Ranking antibody variants against the copper chaperone PCu(A)C

The target is the bacterial copper chaperone PCu(A)C: MKTSVVLLFTILLFSGCGDEPKKNPPQKSESDKIKNWARPGVQGQMSGAYFVYKNPLSSADTLISVYSPQAMMTQIHESYTTEDGLAGMREKKEIVVHSDETLVLKQGGLHVMLMNLKKDLSENDSVEVALEFTKAGTVKLKLPVKNNK

The starting binder is an antibody Fv: VH: EVQLVQSGAEVKKPGASVKVSCKASGYTDTFLYVHWVRQAPGQGLEWIGGIRPSSGRAKYRQKFQGRVTMTADTSTSTVYMELSSLRSEDTAVYYCAREVYPDPDGNTLWEITVWGQGTLVTVSS VL: DVQVTQSPSSLSASVGDRVTITCRSSQSISIIGIIPEFSWYLHKPGKAPQLLIYEVSKRASGVPDRFSGSGSGTDFTLTISSLQPEDFATYYCMQKYLSTATFGQGTKVEIK

Predicted complex (target, then binder):
């Protein structure tokens, strides 16, 4: 209920007409599912990115910032839905990842928000994202741009 | 298109300190790391450390921890490396080098690519 | 700290020869989705090092296609398919891990 969150347009994809926040149709079996990817987007606008990352350390670590050279600003956001079905997002400034824990960014949950894209992102492009951790330092990801399933 | 220009050669006595500057000419993304690498006579390249100018955060090779400090002044596009308690084996050419992204052809290269001209530091009694 | 062992330390070769240089790292980089930060550099006396290969196998802009990189896990190779006169130089591999970088010891490629 932290209503001070700025609601950016949540997009549920281009889920066509209805517009209500609905689950997408099932796409692939679990073994075929792509977990590391970014949405297409237009220069000057926003896009989202998703990934999984397992903490390789024997101790907890903390994700303290995220960066992409393809965007003017990047943040980790958390999607949520109110009891009334209104969608919202809030920024997460820090995320603790315990030893052997996997940090999961996926649609409907945590995600990277790429703001004010420096160029168009088209299918088959890549997006680079740097994760800054207090212990591991910088971890660089390369995420394929895909139309979502 | 970015060039890195380093300060001039230095001669120091053992136990002294040296501070080498590295100024970027042209636009730089201050998120991208600037690294320091040295080459002693007859030796290979040795990474000393790197700094992210936007945050001022630095990481150092363990053997230099406690003797090296890297700082950045983003208003002048300059990074500094200071090495203290100098010994004769610190005699080397010291390079600054920066990551680029993308490369000139627009590829998604994200790696140390642009190097300064090097600064000879001689430590002798 | 990551250790990187490069071999051979030197080699003699003729123009046209196939040259292979190897590096072995104490730290694997085989994690899906993470950019594999392994690179190869060329260094000639009096000049700055030149990036040849990044991300294990990608050629930097302007690097001839006779240079190729390969490897995974802890073992990496630079191959020069047909050595040219301008290729006599010292070559270094470099790995980044946890925001620190480690160069191999270098391989001096000499004529003859």
């Amino acid at each position: 209920m932290k209503t001070s969150v700025v609601l950016l347009f949540t997009i549920l994809l281009f889920s066509g007409c209805g517009d209500e926040p609905k689950k997408n149709p099932p796409q692939k079996s679990e073994s075929d599912k792509i977990k590391n990817w970014a949405r297409p987007g237009v220069q000057g606008q926003m896009s989202g990115a998703y990934f999984v990352y397992k903490n390789p350390l024997s101790s907890a670590d903390t994700l303290i910032s995220v960066y992409s050279p393809q965007a003017m600003m990047t943040q980790i956001h958390e999607s949520y839905t109110t009891e009334d079905g209104l969608a919202g997002m809030r920024e997460k400034k820090e995320i603790v990842v315990h030893s052997d824990e996997t940090l999961v960014l996926k649609q409907g949950g945590l995600h990277v928000m790429l703001m004010n894209l420096k160029k168009d992102l088209s299918e088959n492009d890549s997006v680079e994202v740097a994760l800054e951790f207090t212990k591991a330092g910088t971890v660089k990801l390369k995420l394929p741009v895909k139309n979502n399933k | 298109e970015v060039q890195l220009v380093q300060s001039g050669a230095e001669v120091k006595k053992p136990g002294a300190s040296v501070k080498v500057s590295c100024k970027a000419s042209g636009y730089t993304d201050t998120f991208l790391y600037v690294h320091w690498v040295r080459q002693a006579p007859g030796q290979g390249l040795e990474w000393i450390g790197g700094i992210r100018p936007s945050s001022g955060r630095a990481k150092y090779r363990q053997k230099f921890q406690g003797r090296v400090t890297m700082t950045a002044d983003t208003s002048t596009s300059t990074v500094y490396m200071e090495l203290s308690s100098l010994r004769s084996e610190d005699t080397a050419v010291y390079y600054c080098a920066r990551e680029v992204y993308p490369d000139p052809d627009g590829n998604t290269l994200w790696e140390i690519t642009v190097w300064g001209q090097g600064t000879l530091v001689t430590v002798s009694s | 700290d990551v250790q990187v062992t490069q071999s051979p330390s030197s080699l003699s070769a003729s123009v046209g020869d196939r040259v292979t240089i190897t590096c072995r790292s104490s730290q694997s980089i085989s994690i899906i989705g993470i950019i594999p930060e392994f690179s190869w550099y060329l260094h000639k006396p009096g000049k700055a090092p030149q990036l040849l290969i990044y991300e294990v196998s990608k050629r930097a802009s302007g690097v001839p296609d006779r240079f190729s990189g390969s490897g995974s896990g802890t073992d990496f190779t630079l191959t020069i398919s047909s050595l040219q006169p301008e290729d006599f130089a010292t070559y270094y591999c470099m790995q980044k891990y946890l925001s620190t970088a480690t160069f191999g010891q270098g391989t001096k490629v000499e004529i003859k």

The site lies mostly on the target's strands. Y67 and A130 offer a surface to pack against, while E128, E132, K140 and K142 supply charges. The binder's CDR-H3 reaches across this face, and its CDR-L1 pairs backbone to backbone with the strand running from K140 to K142.

Binder residues carry a VH or VL label, and unlabelled residues belong to the target. Numbering is sequential along each chain. Every structure and binding effect here is predicted by computer, not measured. Each variant is compared with the template, the best design up to that point.

VL G33, in CDR-L1, shares a backbone hydrogen bond with K142. Would you expect VL G33→A to destabilise the complex? No, its predicted stability stays about the same. Alanine keeps the bond and adds a contact with N36, so there seems to be room for a methyl group but little reward. The template is unchanged.

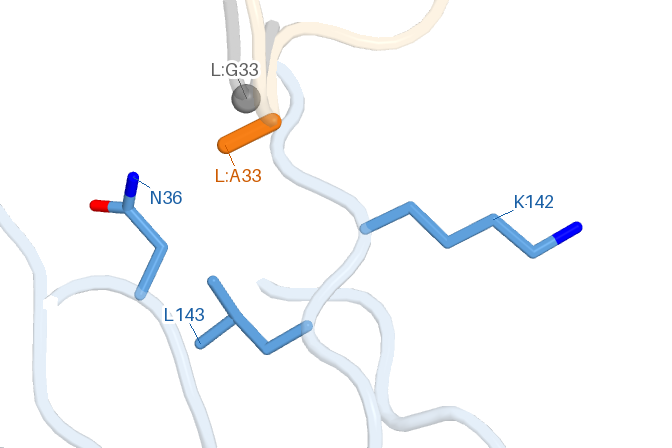
VL G33→A near N36, K142 and L143, with the old side chain gray, the new one orange and target residues blue. Here and below, any dashes link polar atoms that lie close in one sampled model; some don't hold up in repeat predictions, and the text doesn't count them.

In the same loop, VL I35 bonds to the backbone of K140 and lies against K140, L141 and K142. Can VL I35→Q out-bind the template? No, it is predicted to fall far short. Glutamine keeps those contacts, but salt bridges to E132 and K140 disappear elsewhere. A polar amide probably makes a poor partner for leucine and the hydrocarbon stems of the lysines.

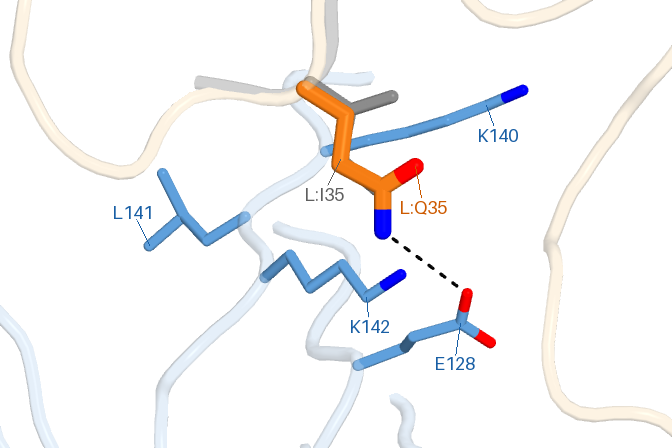
VL I35→Q beside E128, K140, L141 and K142.

VL G33 holds the backbone of K142, and VL S99 in CDR-L3 bonds to that of T138. Does pairing VL G33→L with VL S99→F strengthen binding? No, predicted binding stays about the same, and neither is kept. Leucine retains the backbone bond and touches N36 and L141, while phenylalanine rests on G137 and makes a backbone bond with A136. The binder shifts, and its gains and losses may simply cancel.

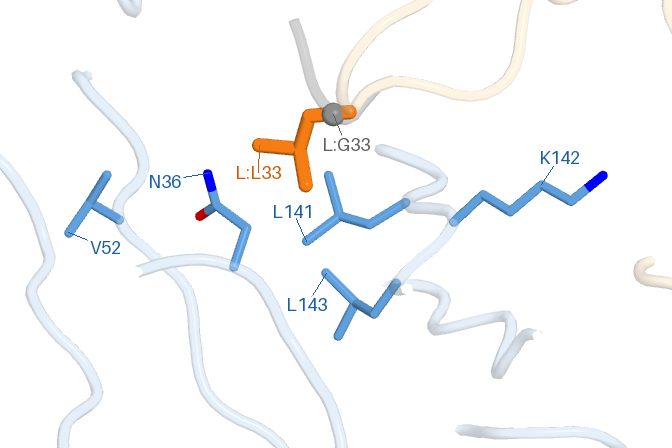
VL G33→L among N36, V52, L141, K142 and L143.

Back at the isoleucine lying along K140 to K142, does VL I35→E do anything to binding at all? Yes, it weakens it in the prediction. Glutamate only grazes the two lysines, and the backbone bond to K140 is gone. An acid might look attractive between lysines, but this spot appears to value nonpolar packing over opposite charge.

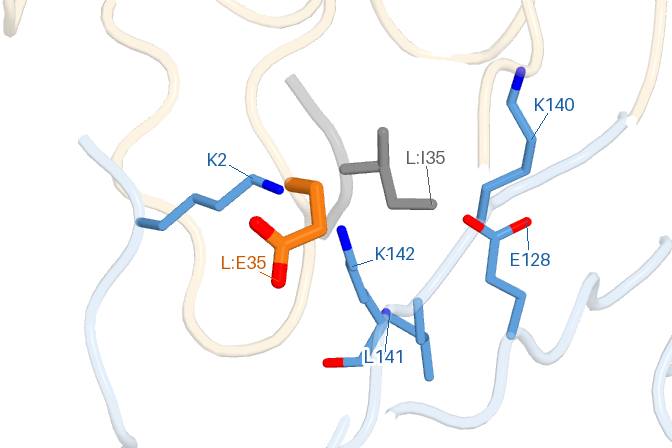
VL I35→E with K2, E128, K140, L141 and K142.

VH D29, in CDR-H1, hydrogen-bonds to Y67. Does VH D29→Y make a better or a worse binder? A worse one, as modelled. Tyrosine finds no lasting contact, and CDR-H3 loses contacts with E128. The short aspartate may help seat the heavy chain in a way the bulky ring cannot.

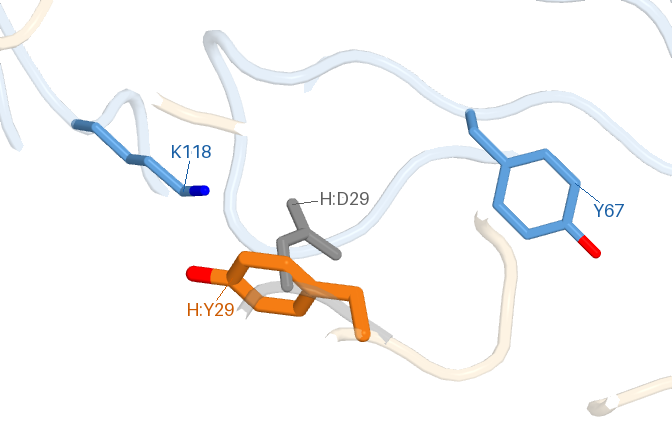
VH D29→Y with Y67 and K118.

VH N107, in CDR-H3, has no consistent contact with the target. Would you expect VH N107→D to destabilise the complex? No, the complex is predicted to be more stable, and this variant becomes the template. Aspartate forms a salt bridge with K119 and a backbone hydrogen bond to Q70. The binder also shifts, bringing VH Y101 and VH L109 onto Y67 while giving up salt bridges from VH R57 and VH E99. Adding a charge near K119 without adding bulk plausibly favors this new seating.

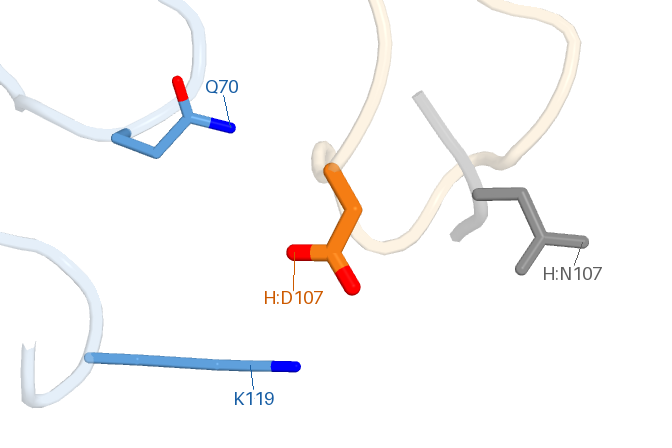
VH N107→D near Q70 and K119, with the old binder laid onto the new pose.

VH R52, in CDR-H2, now leans on E132 and forms a salt bridge with it. Can VH R52→K out-bind the template? Yes, the prediction says it can, and the mutation is carried forward. Lysine makes the same salt bridge. Its smaller charged tip may fit more easily, but the contacts do not explain the gain.

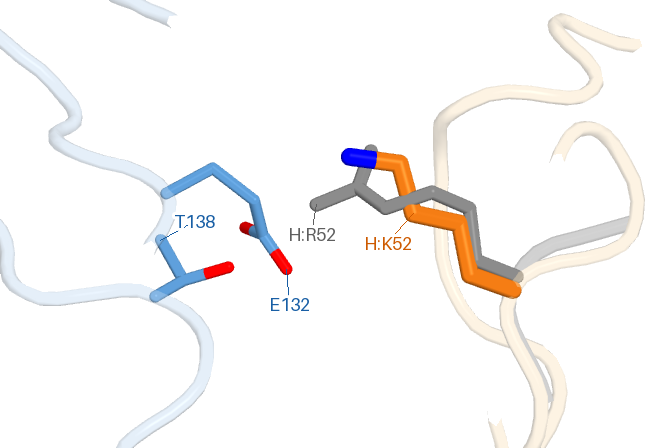
VH R52→K beside E132 and T138.

VL E55, in CDR-L2, sits near the like charge of E128. Does VL E55→K strengthen binding? No, computed binding is about the same, so the template stands. Lysine does pair with E128, but VL K58 loses its own bridge to that residue, and VH E111 loses one to K140. This looks like an exchange of partners with no net profit.

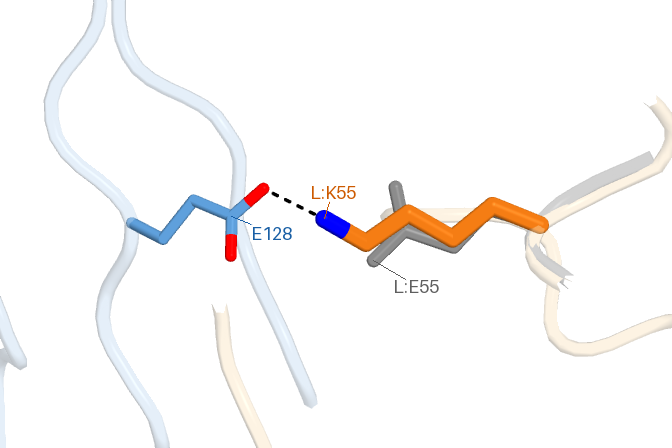
VL E55→K next to E128.

VH K59 in CDR-H2 bonds to the backbone of K135, while VL K58 in CDR-L2 pairs with E128 close to the like charge of K142. Does combining VH K59→E and VL K58→N do anything to binding? Yes, it is predicted to weaken it. Neither replacement keeps a steady hold on the target. The lost polar contacts are the likely cost, though the two effects cannot be separated.

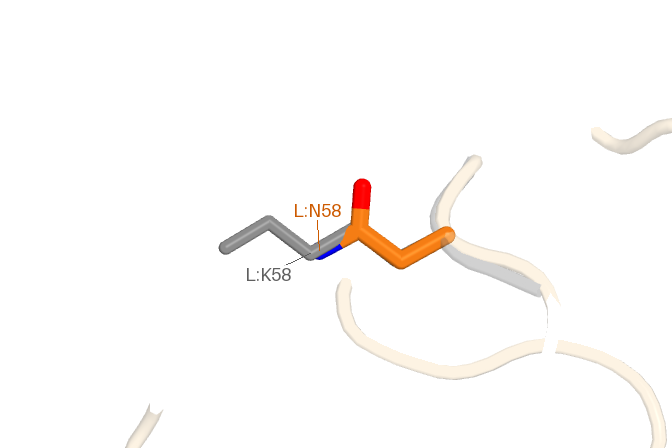
VL K58→N, with the old binder laid onto the new pose and no target residue close enough to draw.

In the current template, VH D107 makes a backbone hydrogen bond to Q70, and VH E111, also in CDR-H3, pairs with K140. Would you judge VH D107→S plus VH E111→L a better or a worse binder? A far worse one, by prediction. Serine preserves the Q70 bond, but leucine cannot replace the salt bridge and loses touch with the target. That suggests the charge on VH E111 matters, although the serine may share the blame.

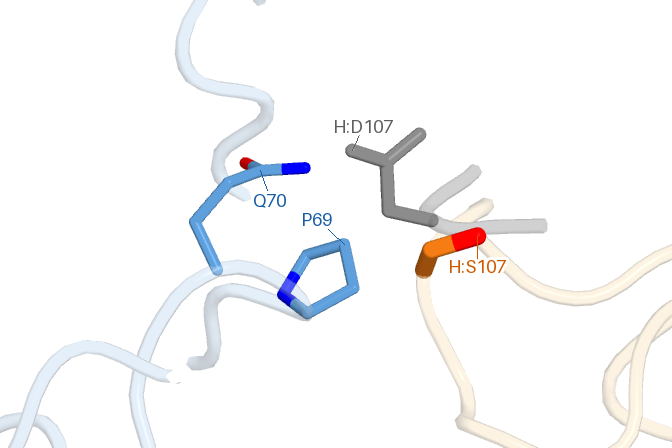
VH D107→S near P69 and Q70.

VL I35 now touches E128 as well as K140, L141 and K142. Would you expect VL I35→Y to destabilise the complex? No, modelled stability is about the same, and isoleucine stays. Tyrosine keeps the packing and the backbone bond to K140. Its ring presumably supplies the nonpolar surface that glutamine and glutamate lack.

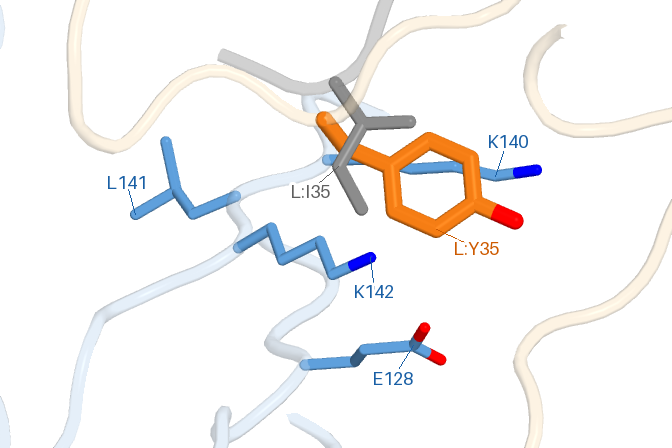
VL I35→Y beside E128, K140, L141 and K142.

VH L109, in CDR-H3, nestles among Y67, P69, E128, A130 and K140, with a backbone hydrogen bond to E128. Can VH L109→M out-bind the template? No, the prediction is a tie, and leucine remains. Methionine trades Y67 for V129 and keeps the rest, though the VH E111 bridge to K140 drops out. Either hydrophobic side chain seems to fill the space adequately.

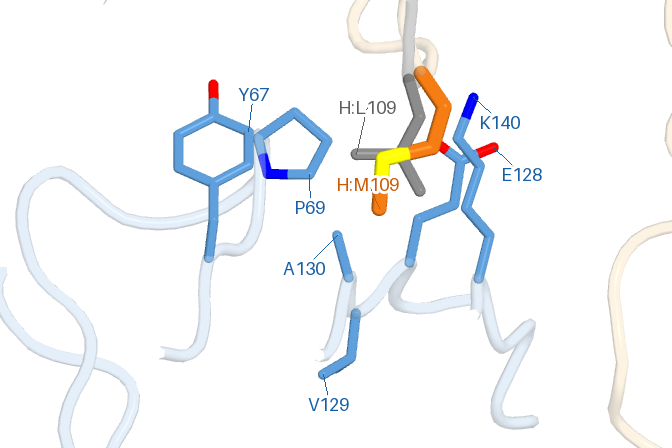
VH L109→M among Y67, P69, E128, V129, A130 and K140.

Next door, VH W110 covers Y67, A130 and K140, while VL I32 in CDR-L1 just brushes N36. Do VH W110→E and VL I32→E together strengthen binding? Yes, predicted binding is stronger, and both enter the template. VH E110 hydrogen-bonds to Y67 and keeps a backbone bond to K140, and VH D107 regains its bridge to K119. VL E32 still hardly meets the target. The contacts point toward the VH mutation, but extra negative charge from either could suit this lysine-rich site.

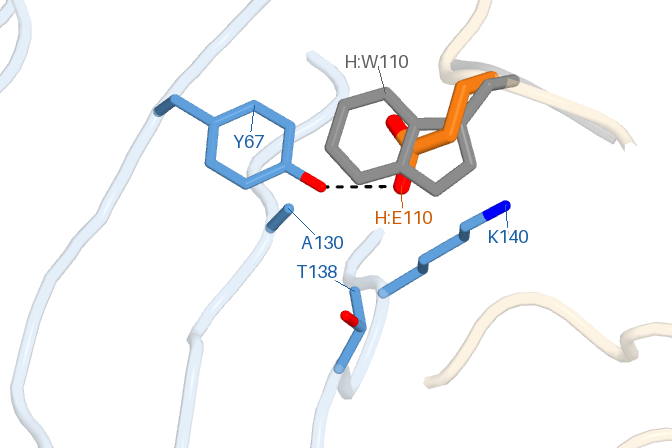
VH W110→E with Y67, A130, T138 and K140.

VH F31 in CDR-H1 rests on S65 and Y67, and VL E37 in CDR-L1 lies against K140 in a salt bridge. Does VH F31→M with VL E37→Y affect binding at all? Yes, it weakens predicted binding greatly. The modelled complex is too uncertain for new contacts to be read. Tyrosine cannot supply the charge that pairs with K140, which is one plausible cause, and losing the phenylalanine ring is another.

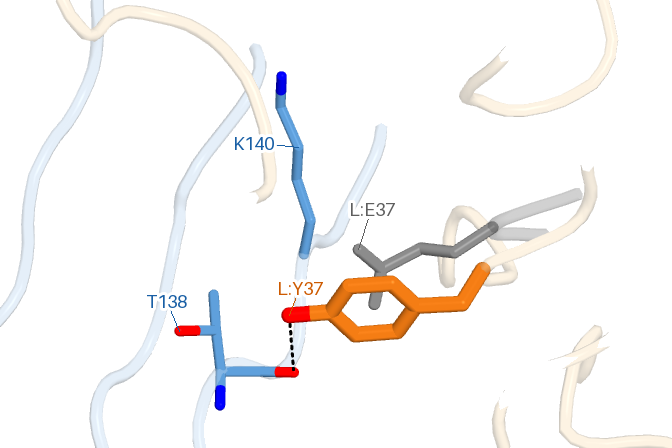
VL E37→Y with T138 and K140.

VH Y33 in CDR-H1 touches and hydrogen-bonds to E132, while VH D107 meets Q70 and pairs with K119. Do VH Y33→L and VH D107→G give a better or a worse binder? The prediction is a much worse one. Leucine makes no stable contact, and glycine offers only a backbone bond to Q70. Losing polar partners for both E132 and K119 probably hurts, and glycine may also loosen the loop.

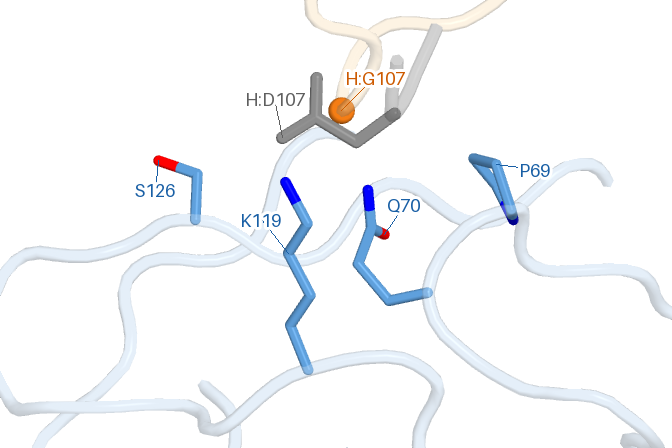
VH D107→G near P69, Q70, K119 and S126.

With VH Y33 bonded to E132 and VH E110 to Y67, would you expect VH Y33→K plus VH E110→M to destabilise the complex? Yes, it is predicted to be less stable. Lysine gains a salt bridge with E132 and a hydrogen bond to T138. Methionine settles against K140 but lets go of Y67, and the VH D107 bridge to K119 is lost. The new contacts apparently fail to repay those losses, though neither mutation is tested alone.

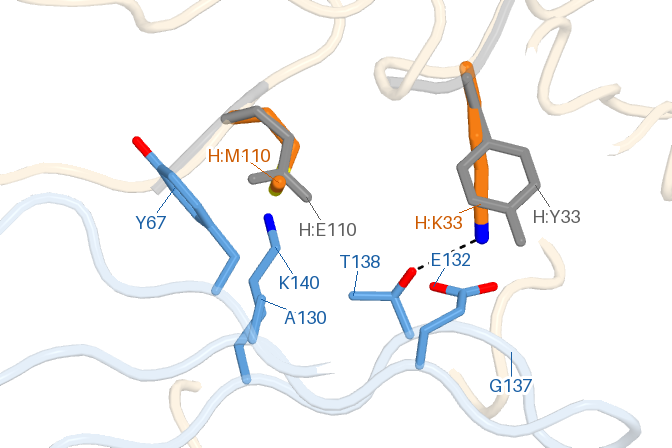
VH Y33→K and VH E110→M with Y67, A130, E132, G137, T138 and K140.

In CDR-L1, VL G33 still holds the backbone of K142, and VL E37 pairs with K140. Can VL G33→K with VL E37→Y out-bind the template? No, it is predicted to fall far short, with no reliable placement on the target. Both variants carrying VL E37→Y behave this way, which casts suspicion on the lost salt bridge. Still, that mutation never appears alone, and a new lysine near K142 could add repulsion.

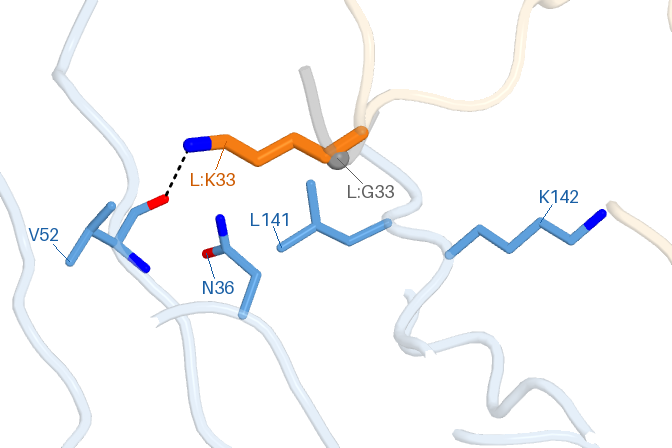
VL G33→K with N36, V52, L141 and K142.

The best design overall carries VH R52→K, VH N107→D, VH W110→E and VL I32→E. It is predicted to bind far better than the start, with a confidently modelled interface.

Its sequence is: VH: EVQLVQSGAEVKKPGASVKVSCKASGYTDTFLYVHWVRQAPGQGLEWIGGIKPSSGRAKYRQKFQGRVTMTADTSTSTVYMELSSLRSEDTAVYYCAREVYPDPDGDTLEEITVWGQGTLVTVSS VL: DVQVTQSPSSLSASVGDRVTITCRSSQSISIEGIIPEFSWYLHKPGKAPQLLIYEVSKRASGVPDRFSGSGSGTDFTLTISSLQPEDFATYYCMQKYLSTATFGQGTKVEIK

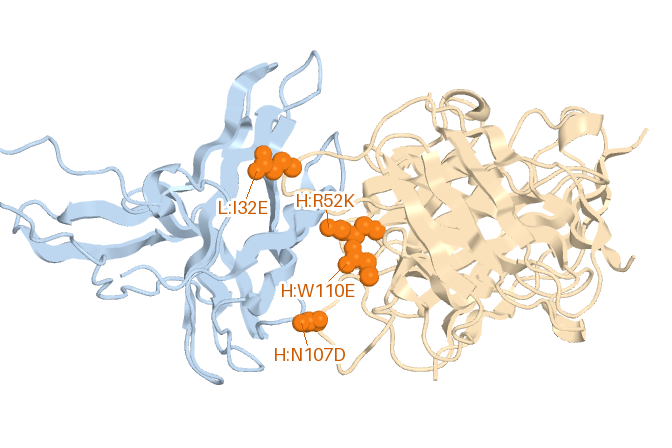
The whole final complex, with the target pale blue, the binder pale orange and side chains that differ from the start as orange spheres.

Against this target, the predictions favor a binder that pairs with the K140 to K142 strand through the backbones of VL G33 and VL I35, and supports that pairing with nonpolar packing. Isoleucine or tyrosine serves at VL 35, and leucine or methionine at VH 109, over P69 and A130. Extra nonpolar bulk at VL 33 brings no evident gain.

Around that packing, they favor complementary polar groups: acids at VL 37 and VH 111 for K140, aspartate at VH 107 for K119, and lysine at VH 52 with tyrosine at VH 33 for E132. The best design also meets Y67 with glutamate at VH 110 and phenylalanine at VH 31, and keeps lysines at VH 59 and VL 58. Many of these preferences rest on paired mutations, so they are less certain individually.

The predictions argue against glutamine or glutamate at VL 35, tyrosine at VH 29, and combinations that replace the acids pairing with K140 or K119. They also give little reason to add a salt bridge when it comes at the price of existing ones.